# Mutating a nanobody against a PsbP C-terminal domain-containing protein

The target is a bacterial PsbP C-terminal domain-containing protein.

Target sequence: MIKNKIIQMGLIAMLGLGFYTAPARADWISHEGANVKLYVPDGWKQDVNGDGILVVNPQDESLMVMFWVIDGVDIKAVLDAFGPEFEKIVQDIQYQSEEPGEITINGMQAYYIQGTGQVEGEAADWEVAVIMADKPLIVVSIAQKGAFNRHEATLTKMVKSIKAAS

Starting nanobody, numbered sequentially along the chain: QVQLVESGGGLVQPGGSLRLSCVDSRSSRNVLLANWYRQAPGKERELVAALFGESFAEYADSVKGRFTISRDNAKNTVYLQMRDLKPEDTAVYYCNLYYYLRGGKSPWGQGTQVTVSS

Modelled complex:
């Protein structure tokens, strides 16, 4: 049984550890729009567009992580437009906490909120974060129940790797 | 084989308009993220527009204000409305769809040619 608190605590705790997985065919991937790079592990699928959107998922496709550059300077307005669309995708949303969490990733402030819900009638876990890179990134994760735990080590390594490209 | 089909391209003068369509003939899966890409001869494929859900969209700087991505769920179709077309918009346009969990990414279609020439 997977709890949102366990997933959240695992992500937070593992952000401080910093593991590097060699020698797989894992590659640094650049998100040129936000001027960041991150490590995508070997065996994960990726669809890289250097200007705006990076999508990654594990080979079993049990979860998806999208990195979306925010083009405007009014982050609140962008999130107010994004939220209703997210709520159309995830039904029966249950938030894990009343307030967003905060963390620093390689010198960049990040804010996150997570919870549960239903996607096309299937139980799902989700997390939405904003990372304050050169241009802010919305990071959207949607996972089958259990998938965040199953991929916890890999997700933590990927998130902890996010840093300014130059 | 069942595959994604782009259509609606053609030859148009500068300043003209075209509406591209993208249909995935596979049934019933809801689109989470829809993308339009383009590829000019000798260039890399580049993202032109992306749509999350029904109305949260982002555009490449070169097309912002001129192109609009949208979708019609009843027809399972994604559109790219192109206005004020310029010679530099000449390319083969491809769409690509991400579905909800387990649905993965659509295969690439053959694309649709847009040619802007005076």
């Amino acid at each position: 049984m997977i709890k949102n608190k366990i997933i959240q605590m695992g992500l937070i705790a593992m952000l401080g550890l910093g593991f590097y997985t060699a020698p797989a065919r894992a590659d640094w991937i650049s998100h040129e729009g936000a001027n960041v790079k991150l490590y995508v592990p070997d065996g994960w699928k990726q669809d890289v567009n250097g200007d705006g959107i990076l999508v990654v998922n594990p080979q079993d496709e049990s979860l998806m992580v999208m990195f979306w550059v925010i083009d405007g300077v009014d982050i609140k307005a962008v999130l107010d437009a994004f939220g209703p669309e997210f709520e159309k995708i995830v039904q029966d949303i249950q938030y894990q906490s009343e307030e967003p969490g905060e963390i620093t990733i390689n010198g960049m402030q990040a804010y996150y909120i997570q919870g549960t819900g239903q996607v096309e009638g299937e139980a799902a876990d989700w997390e939405v974060a904003v990372i304050m890179a050169d241009k802010p990134l919305i990071v959207v994760s949607i996972a089958q129940k259990g998938a965040f735990n199953r991929h916890e080590a890999t997700l933590t390594k990927m998130v902890k790797s996010i840093k300014a490209a130059s | 084989q069942v595959q994604l089909v782009e259509s609606g391209g053609g030859l148009v003068q500068p300043g003209g308009s075209l509406r591209l369509s993208c249909v995935d003939s596979r049934s019933s899966r809801n689109v989470l993220l829809a993308n339009w890409y383009r590829q000019a001869p000798g260039k890399e494929r580049e993202l032109v527009a992306a749509l999350f859900g029904e109305s949260f969209a982002e555009y490449a700087d070169s097309v912002k204000g001129r192109f609009t991505i949208s979708r019609d769920n009843a027809k399972n179709t994604v559109y790219l409305q192109m206005r004020d077309l310029k010679p530099e918009d000449t390319a083969v346009y491809y769409c690509n769809l991400y579905y909800y969990l387990r649905g993965g990414k659509s295969p690439w279609g053959q694309g649709t040619q847009v040619t802007v020439s005076s």

All structures and binding outcomes here are computer predictions, and none is a measurement.

## 1. E58K

In the nanobody's CDR2, E58 rests against target W68, near the negatively charged target D71. What does a lysine do here?

The mutation is expected to enhance affinity greatly, and the mutant becomes the working design. K58 packs against target I53 and W68, hydrogen-bonds to the V69 backbone and forms a salt bridge with D71, which binder K64 gives up. Turning repulsion into attraction probably explains much of the gain.

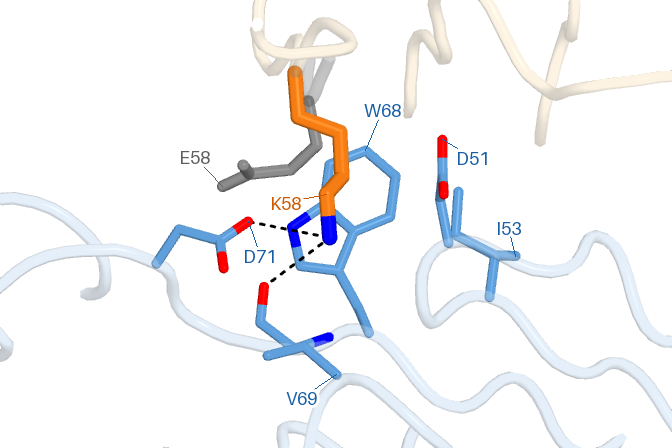
E58K is shown with target D51, I53, W68, V69 and D71, with the old side chain gray, the new one orange and target residues blue. Only one of the repeated predictions is pictured each time, with dashes for its possible hydrogen bonds; the description keeps to bonds found in a majority of the models.

## 2. G103M

Binder G103, in CDR3, only grazes E61 in a target loop. How does methionine compare?

The modelled interface deteriorates. M103 does pack against E61, but binder L101 leaves target S62, and binder R102 loses its salt bridge with target E122. The loop may depend on glycine's flexibility or small size to place these neighbors.

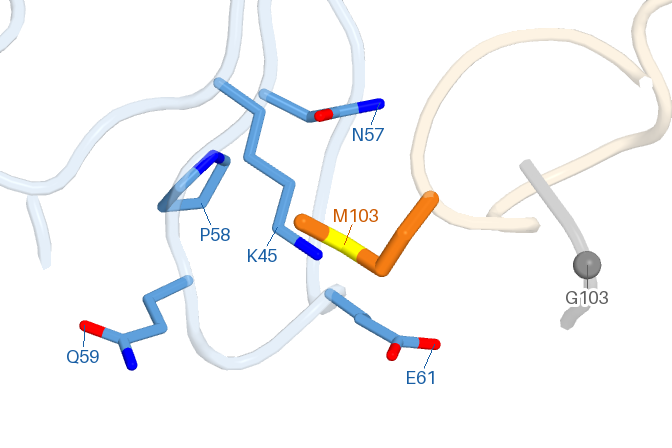
G103M is shown near target K45, N57, P58, Q59 and E61, with the earlier binder laid onto the mutant's pose.

## 3. E54D

E54 of CDR2 hydrogen-bonds through its backbone to E85 on a target helix. What follows if the side chain is shortened but keeps its charge?

This is computed to be unfavorable. D54 retains the backbone bond and forms a salt bridge with target K88, but its carboxylate also lies near that of E85. That repulsion may outweigh the new attraction.

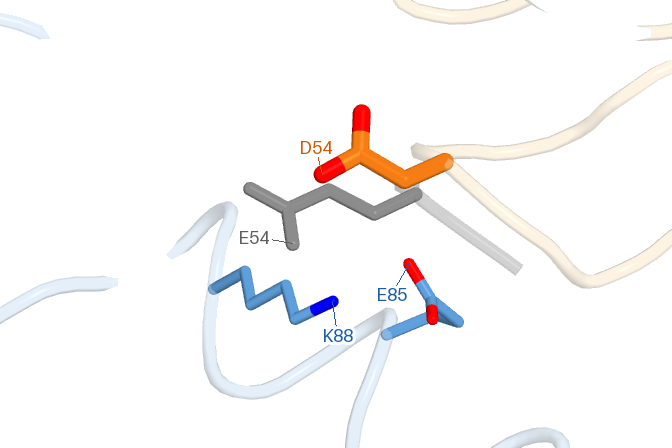
E54D is shown with target E85 and K88.

## 4. N35S

N35, in CDR1, makes only marginal contact with target I53. Does swapping it for serine matter?

Serine is expected to reduce affinity. S35 has no consistent contact with the target, although binder F56 now reaches target I138. The contacts say little about the cause; asparagine may help support the nanobody's own binding surface.

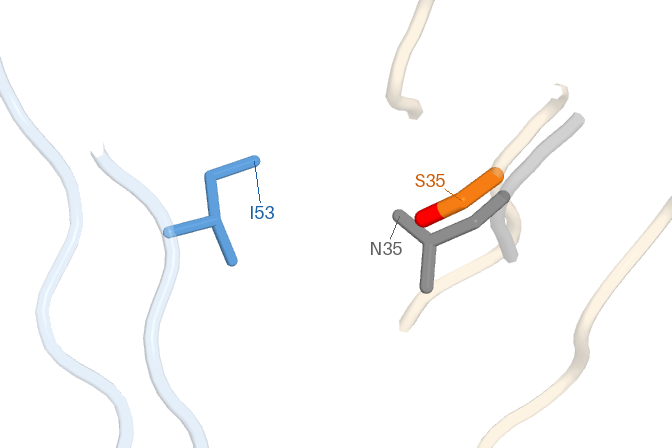
N35S is shown with target I53.

## 5. Y99F

CDR3 residue Y99 just brushes target M64. What is the effect of removing its hydroxyl?

The change is computed to be unfavorable. F99 touches M64 just as lightly, while binder L47 loses target I53 and binder L101 loses target S62. Any role for the hydroxyl therefore seems indirect.

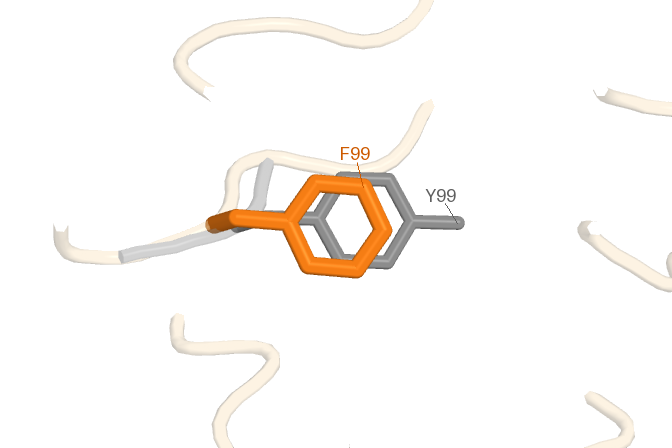
Y99F is shown, with no target residue near enough to draw.

## 6. F56M

The ring of F56, in CDR2, sits among target W68 on a strand and V78, A81, F82 and E85 on a helix. How does a flexible hydrophobic chain fare there?

The modelled interface deteriorates sharply. M56 keeps only W68 and F82, and the binder's framework residues Y37 and L47 lose packing against target N49 and I53, respectively. Methionine probably cannot fill this broad site as a flat aromatic ring does.

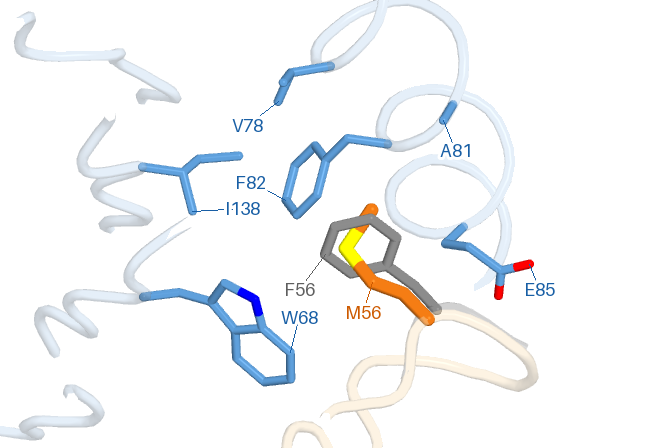
F56M is shown with target W68, V78, A81, F82, E85 and I138.

## 7. K58N

Binder K58 engages target I53, W68, the V69 backbone and D71. What happens with a shorter, neutral amide?

Asparagine is expected to reduce affinity greatly. N58 preserves the W68 packing and the V69 hydrogen bond, but loses I53 and the salt bridge. Binder K64 pairs with D71 again without making up the loss. Lysine's reach and positive charge thus appear to matter beyond simply removing the original acid.

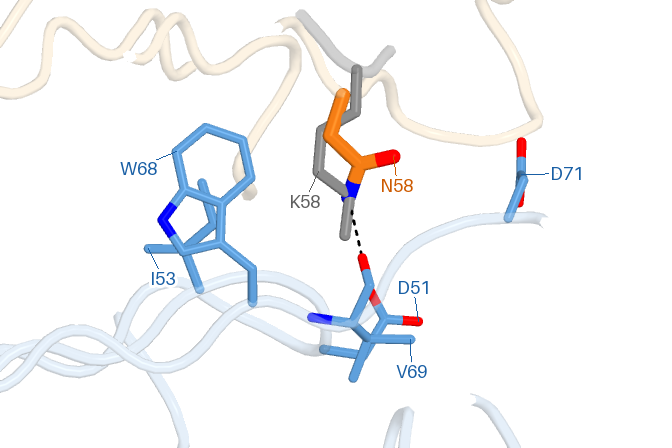
K58N is shown with target D51, I53, W68, V69 and D71.

## 8. E54P

Binder E54 meets target E85 through a backbone hydrogen bond. What does proline make of this position?

It is computed to be highly unfavorable. The mutant has no reliable predicted binding arrangement, so its contacts cannot be read. Proline lacks a backbone NH and restricts the chain's geometry, either of which could upset the way CDR2 meets the helix.

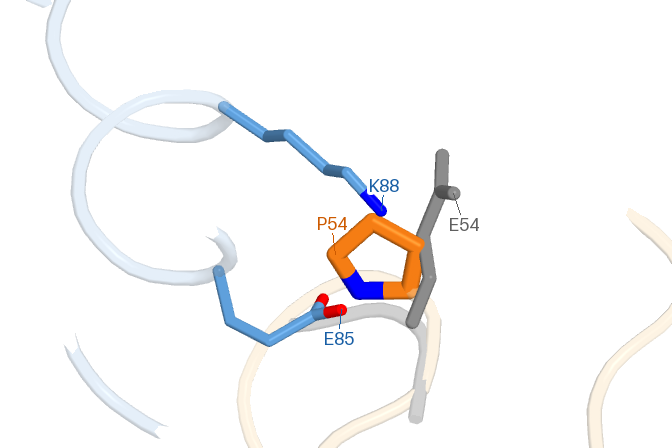
E54P is shown with target E85 and K88.

## 9. L33V

In the working design, L33 of CDR1 packs against M66 on a target strand. How does the smaller valine perform?

The modelled interface deteriorates. V33 touches target W68 instead, while binder Y98 and L101 lose target M64 and S62, respectively. A shorter side chain, branched close to the backbone, may seat the nanobody less snugly on the strands.

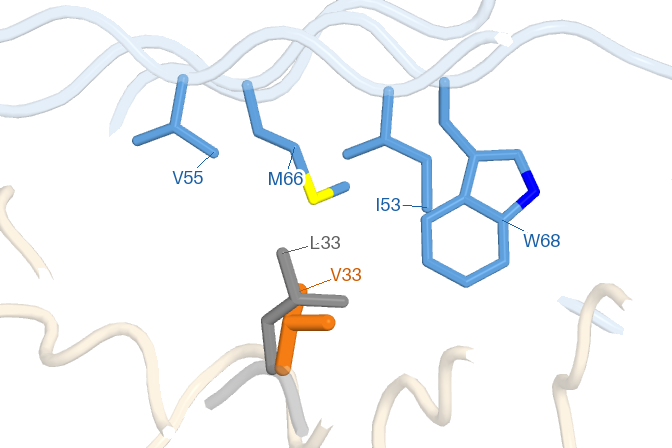
L33V is shown with target I53, V55, M66 and W68.

## 10. S55K

S55, in CDR2, hydrogen-bonds to target E85 through both its backbone and its hydroxyl. What comes of placing lysine beside this acid?

A large reduction in affinity is expected. The model cannot place the mutant on the target with confidence, leaving no contacts to explain the result. An opposite charge nearby is no guarantee of a useful salt bridge.

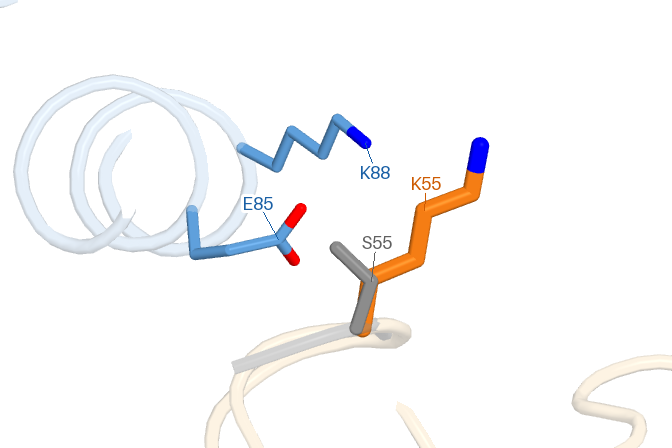
S55K is shown with target E85 and K88.

## 11. L51Y

CDR2 residue L51 has only a glancing contact with target W68. What does a larger, aromatic side chain do?

Tyrosine is computed to be strongly unfavorable, and no dependable pose emerges. This position commonly faces into a nanobody's core, so the added bulk might distort CDR2, though no contacts are available to support that idea.

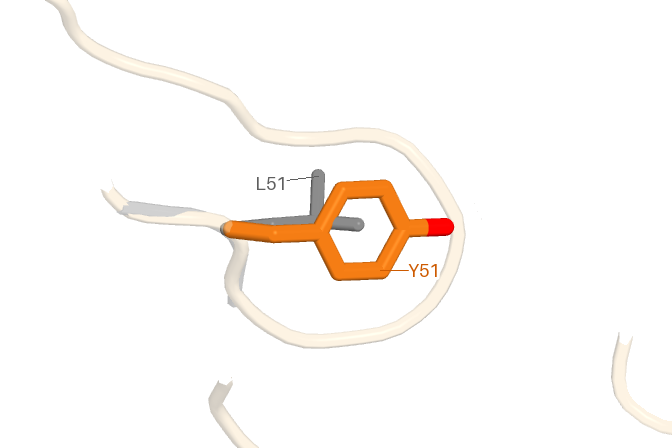
L51Y is shown with the mutant laid onto the earlier design's pose and no target residue near enough to draw.

## 12. S28N

S28, in CDR1, makes no lasting contact with the target. Does asparagine alter the prediction?

The modelled interface is about as good as before, and the mutation is not kept. N28 also stays clear of the target, which probably explains the tolerance. Binder Y98 loses its packing against target M64 at no evident cost.

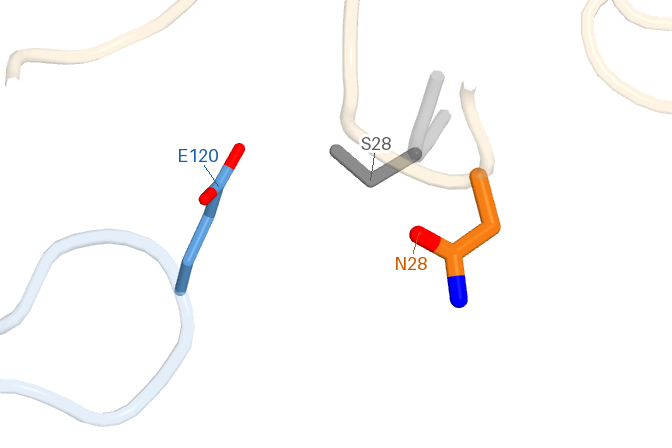
S28N is shown with target E120.

## 13. Y99P

Binder Y99 sits at the fringe of target M64. What if proline replaces it?

This mutation is expected to reduce affinity. P99 still skims M64, while binder L101 trades target S62 for A143. Since phenylalanine also scores below tyrosine, the original residue may help shape CDR3, but its direct contacts explain neither result.

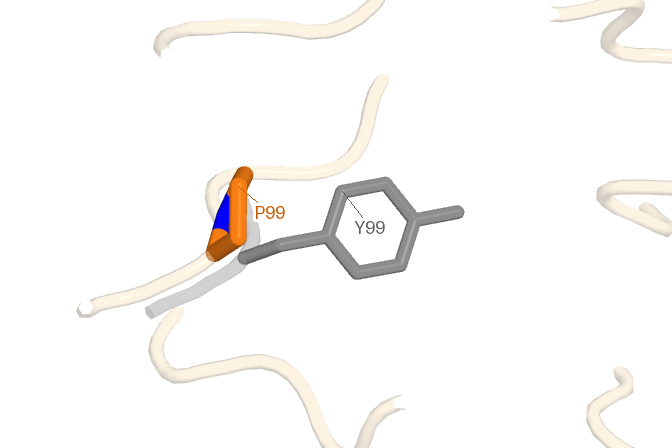
Y99P is shown, with no target residue near enough to draw.

## 14. N30T

In the working design, N30 of CDR1 hardly touches E120 in a target loop. How does threonine compare?

The modelled interface improves, and E58K/N30T becomes the working design. T30 packs against target V119 and E120 and hydrogen-bonds to E120 through both backbone and side chain. Its methyl and hydroxyl probably suit this pairing of a hydrophobic residue and an acid. Elsewhere, binder E54, F56 and L101 gain packing against target K88, I138 and M64, respectively, while Y37 and L47 lose some.

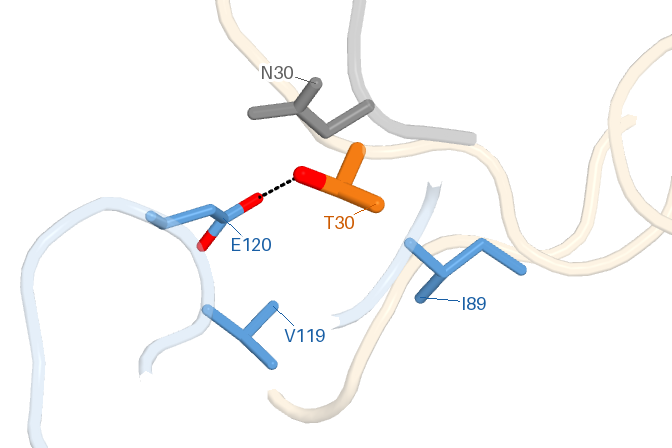
N30T is shown with target I89, V119 and E120.

## 15. A50V

A50, in CDR2, lies against target W68. What does the extra bulk of valine bring?

Expected affinity is essentially unchanged, so alanine stays. V50 reaches target I53 as well as W68, and binder L32 and L33 gain packing. However, the salt bridge from binder R29 to target E120 disappears, as does the hydrogen bond from binder Y37 to target N49. Gains and losses seem to cancel.

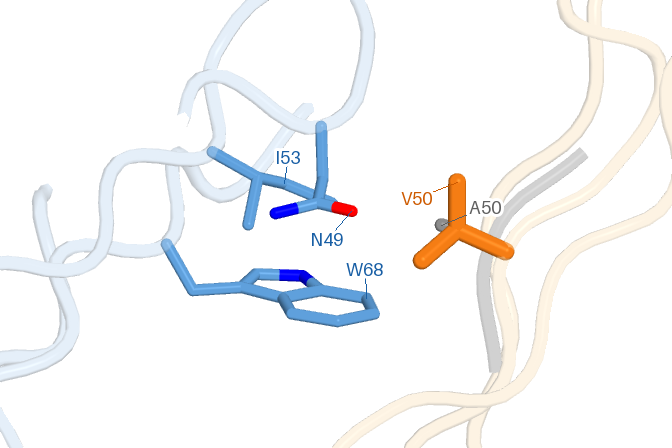
A50V is shown with target N49, I53 and W68.

## 16. Y98R

Y98, in CDR3, packs against target D47, V55 and M64 and hydrogen-bonds to N57. With D47 so close, how does arginine fare?

It is computed to be very unfavorable. The nanobody adopts a different pose, with R98 against target L79 and salt-bridged to D80. The original site probably needs tyrosine's combination of a ring for packing and a hydroxyl for hydrogen bonding.

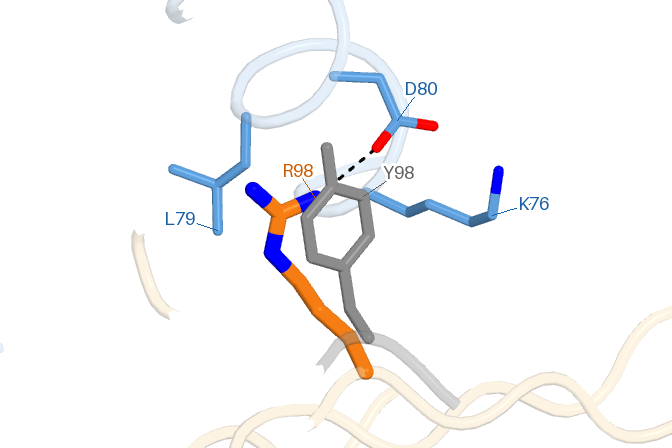
Y98R is shown near target K76, L79 and D80, with the earlier binder laid onto the mutant's pose.

## 17. S55R

Binder S55 still makes its backbone and side-chain hydrogen bonds to target E85. What does arginine do here?

The mutation is computed to be roughly neutral and is not carried forward. R55 keeps the backbone bond, loses the side-chain bond and brings its charge near the positive target K88. Neither serine's hydroxyl nor a neutral side chain therefore seems essential. The contacts do not explain why lysine fares so differently, and that mutant also lacks N30T.

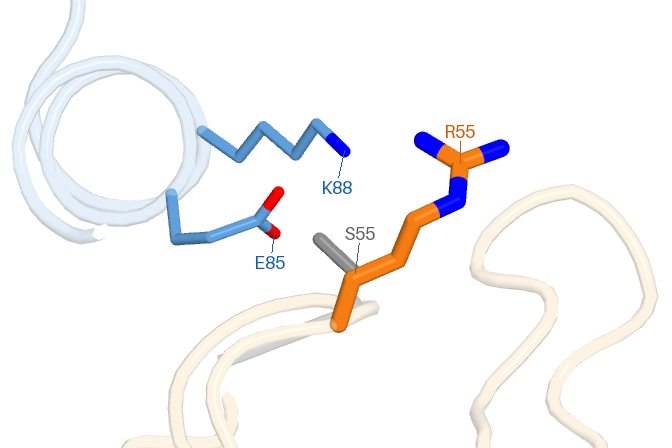
S55R is shown with target E85 and K88.

## 18. F56I

Binder F56 now contacts target I138 along with W68, V78, A81, F82 and E85. How does a branched aliphatic side chain fit?

Isoleucine is expected to reduce affinity. I56 holds on to W68, A81, F82 and E85 but misses V78 and I138, and binder Y98 and L101 both lose target M64. As with methionine, hydrophobicity alone seems insufficient without the ring's size and shape.

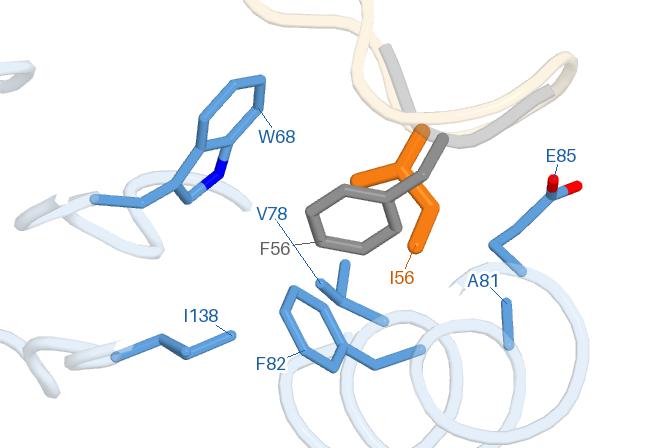
F56I is shown with target W68, V78, A81, F82, E85 and I138.

## What the predictions favor

The best design overall is E58K/N30T, which has a confidently modelled interface and is predicted to bind far better than the starting nanobody.

Final sequence: QVQLVESGGGLVQPGGSLRLSCVDSRSSRTVLLANWYRQAPGKERELVAALFGESFAKYADSVKGRFTISRDNAKNTVYLQMRDLKPEDTAVYYCNLYYYLRGGKSPWGQGTQVTVSS

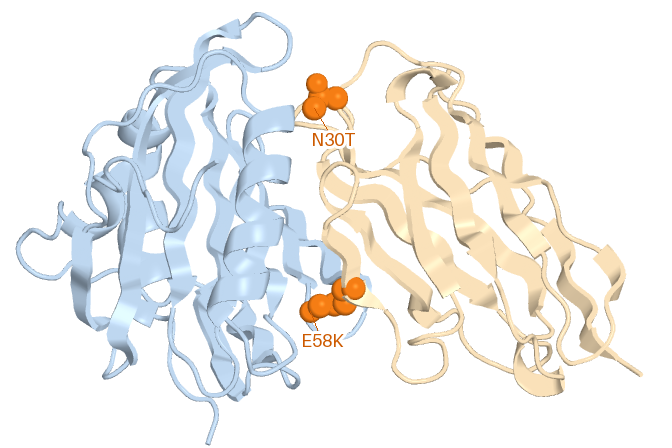
The final complex shows the target in pale blue and the nanobody in pale orange, with the side chains changed by E58K/N30T as orange spheres.

The predictions favor an aromatic core in CDR2, set between the target's strands and helix. Binder F56 fills the site around target W68, V78 and F82 better than either non-aromatic replacement. Binder F52, never mutated, covers target M66, W68, F82, F86 and I89. In CDR3, tyrosine at 98 suits the mixed surface of target D47, V55, M64 and N57, with binder Y100 and L101 also packing on M64.

Around this core, the target's acids call for well-placed partners: a long, positive lysine at binder position 58 for D71, threonine at 30 for E120, and the backbone of 54 and 55 for E85. Modest changes at 28 and 50 are tolerated without predicted gain.

The predictions argue against an acid or short amide at 58, aspartate or proline at 54, tyrosine at 51, arginine at 98, and lysine at 55, although arginine is tolerated there. They also favor keeping L33, N35, Y99 and G103, even though the last three scarcely touch the target.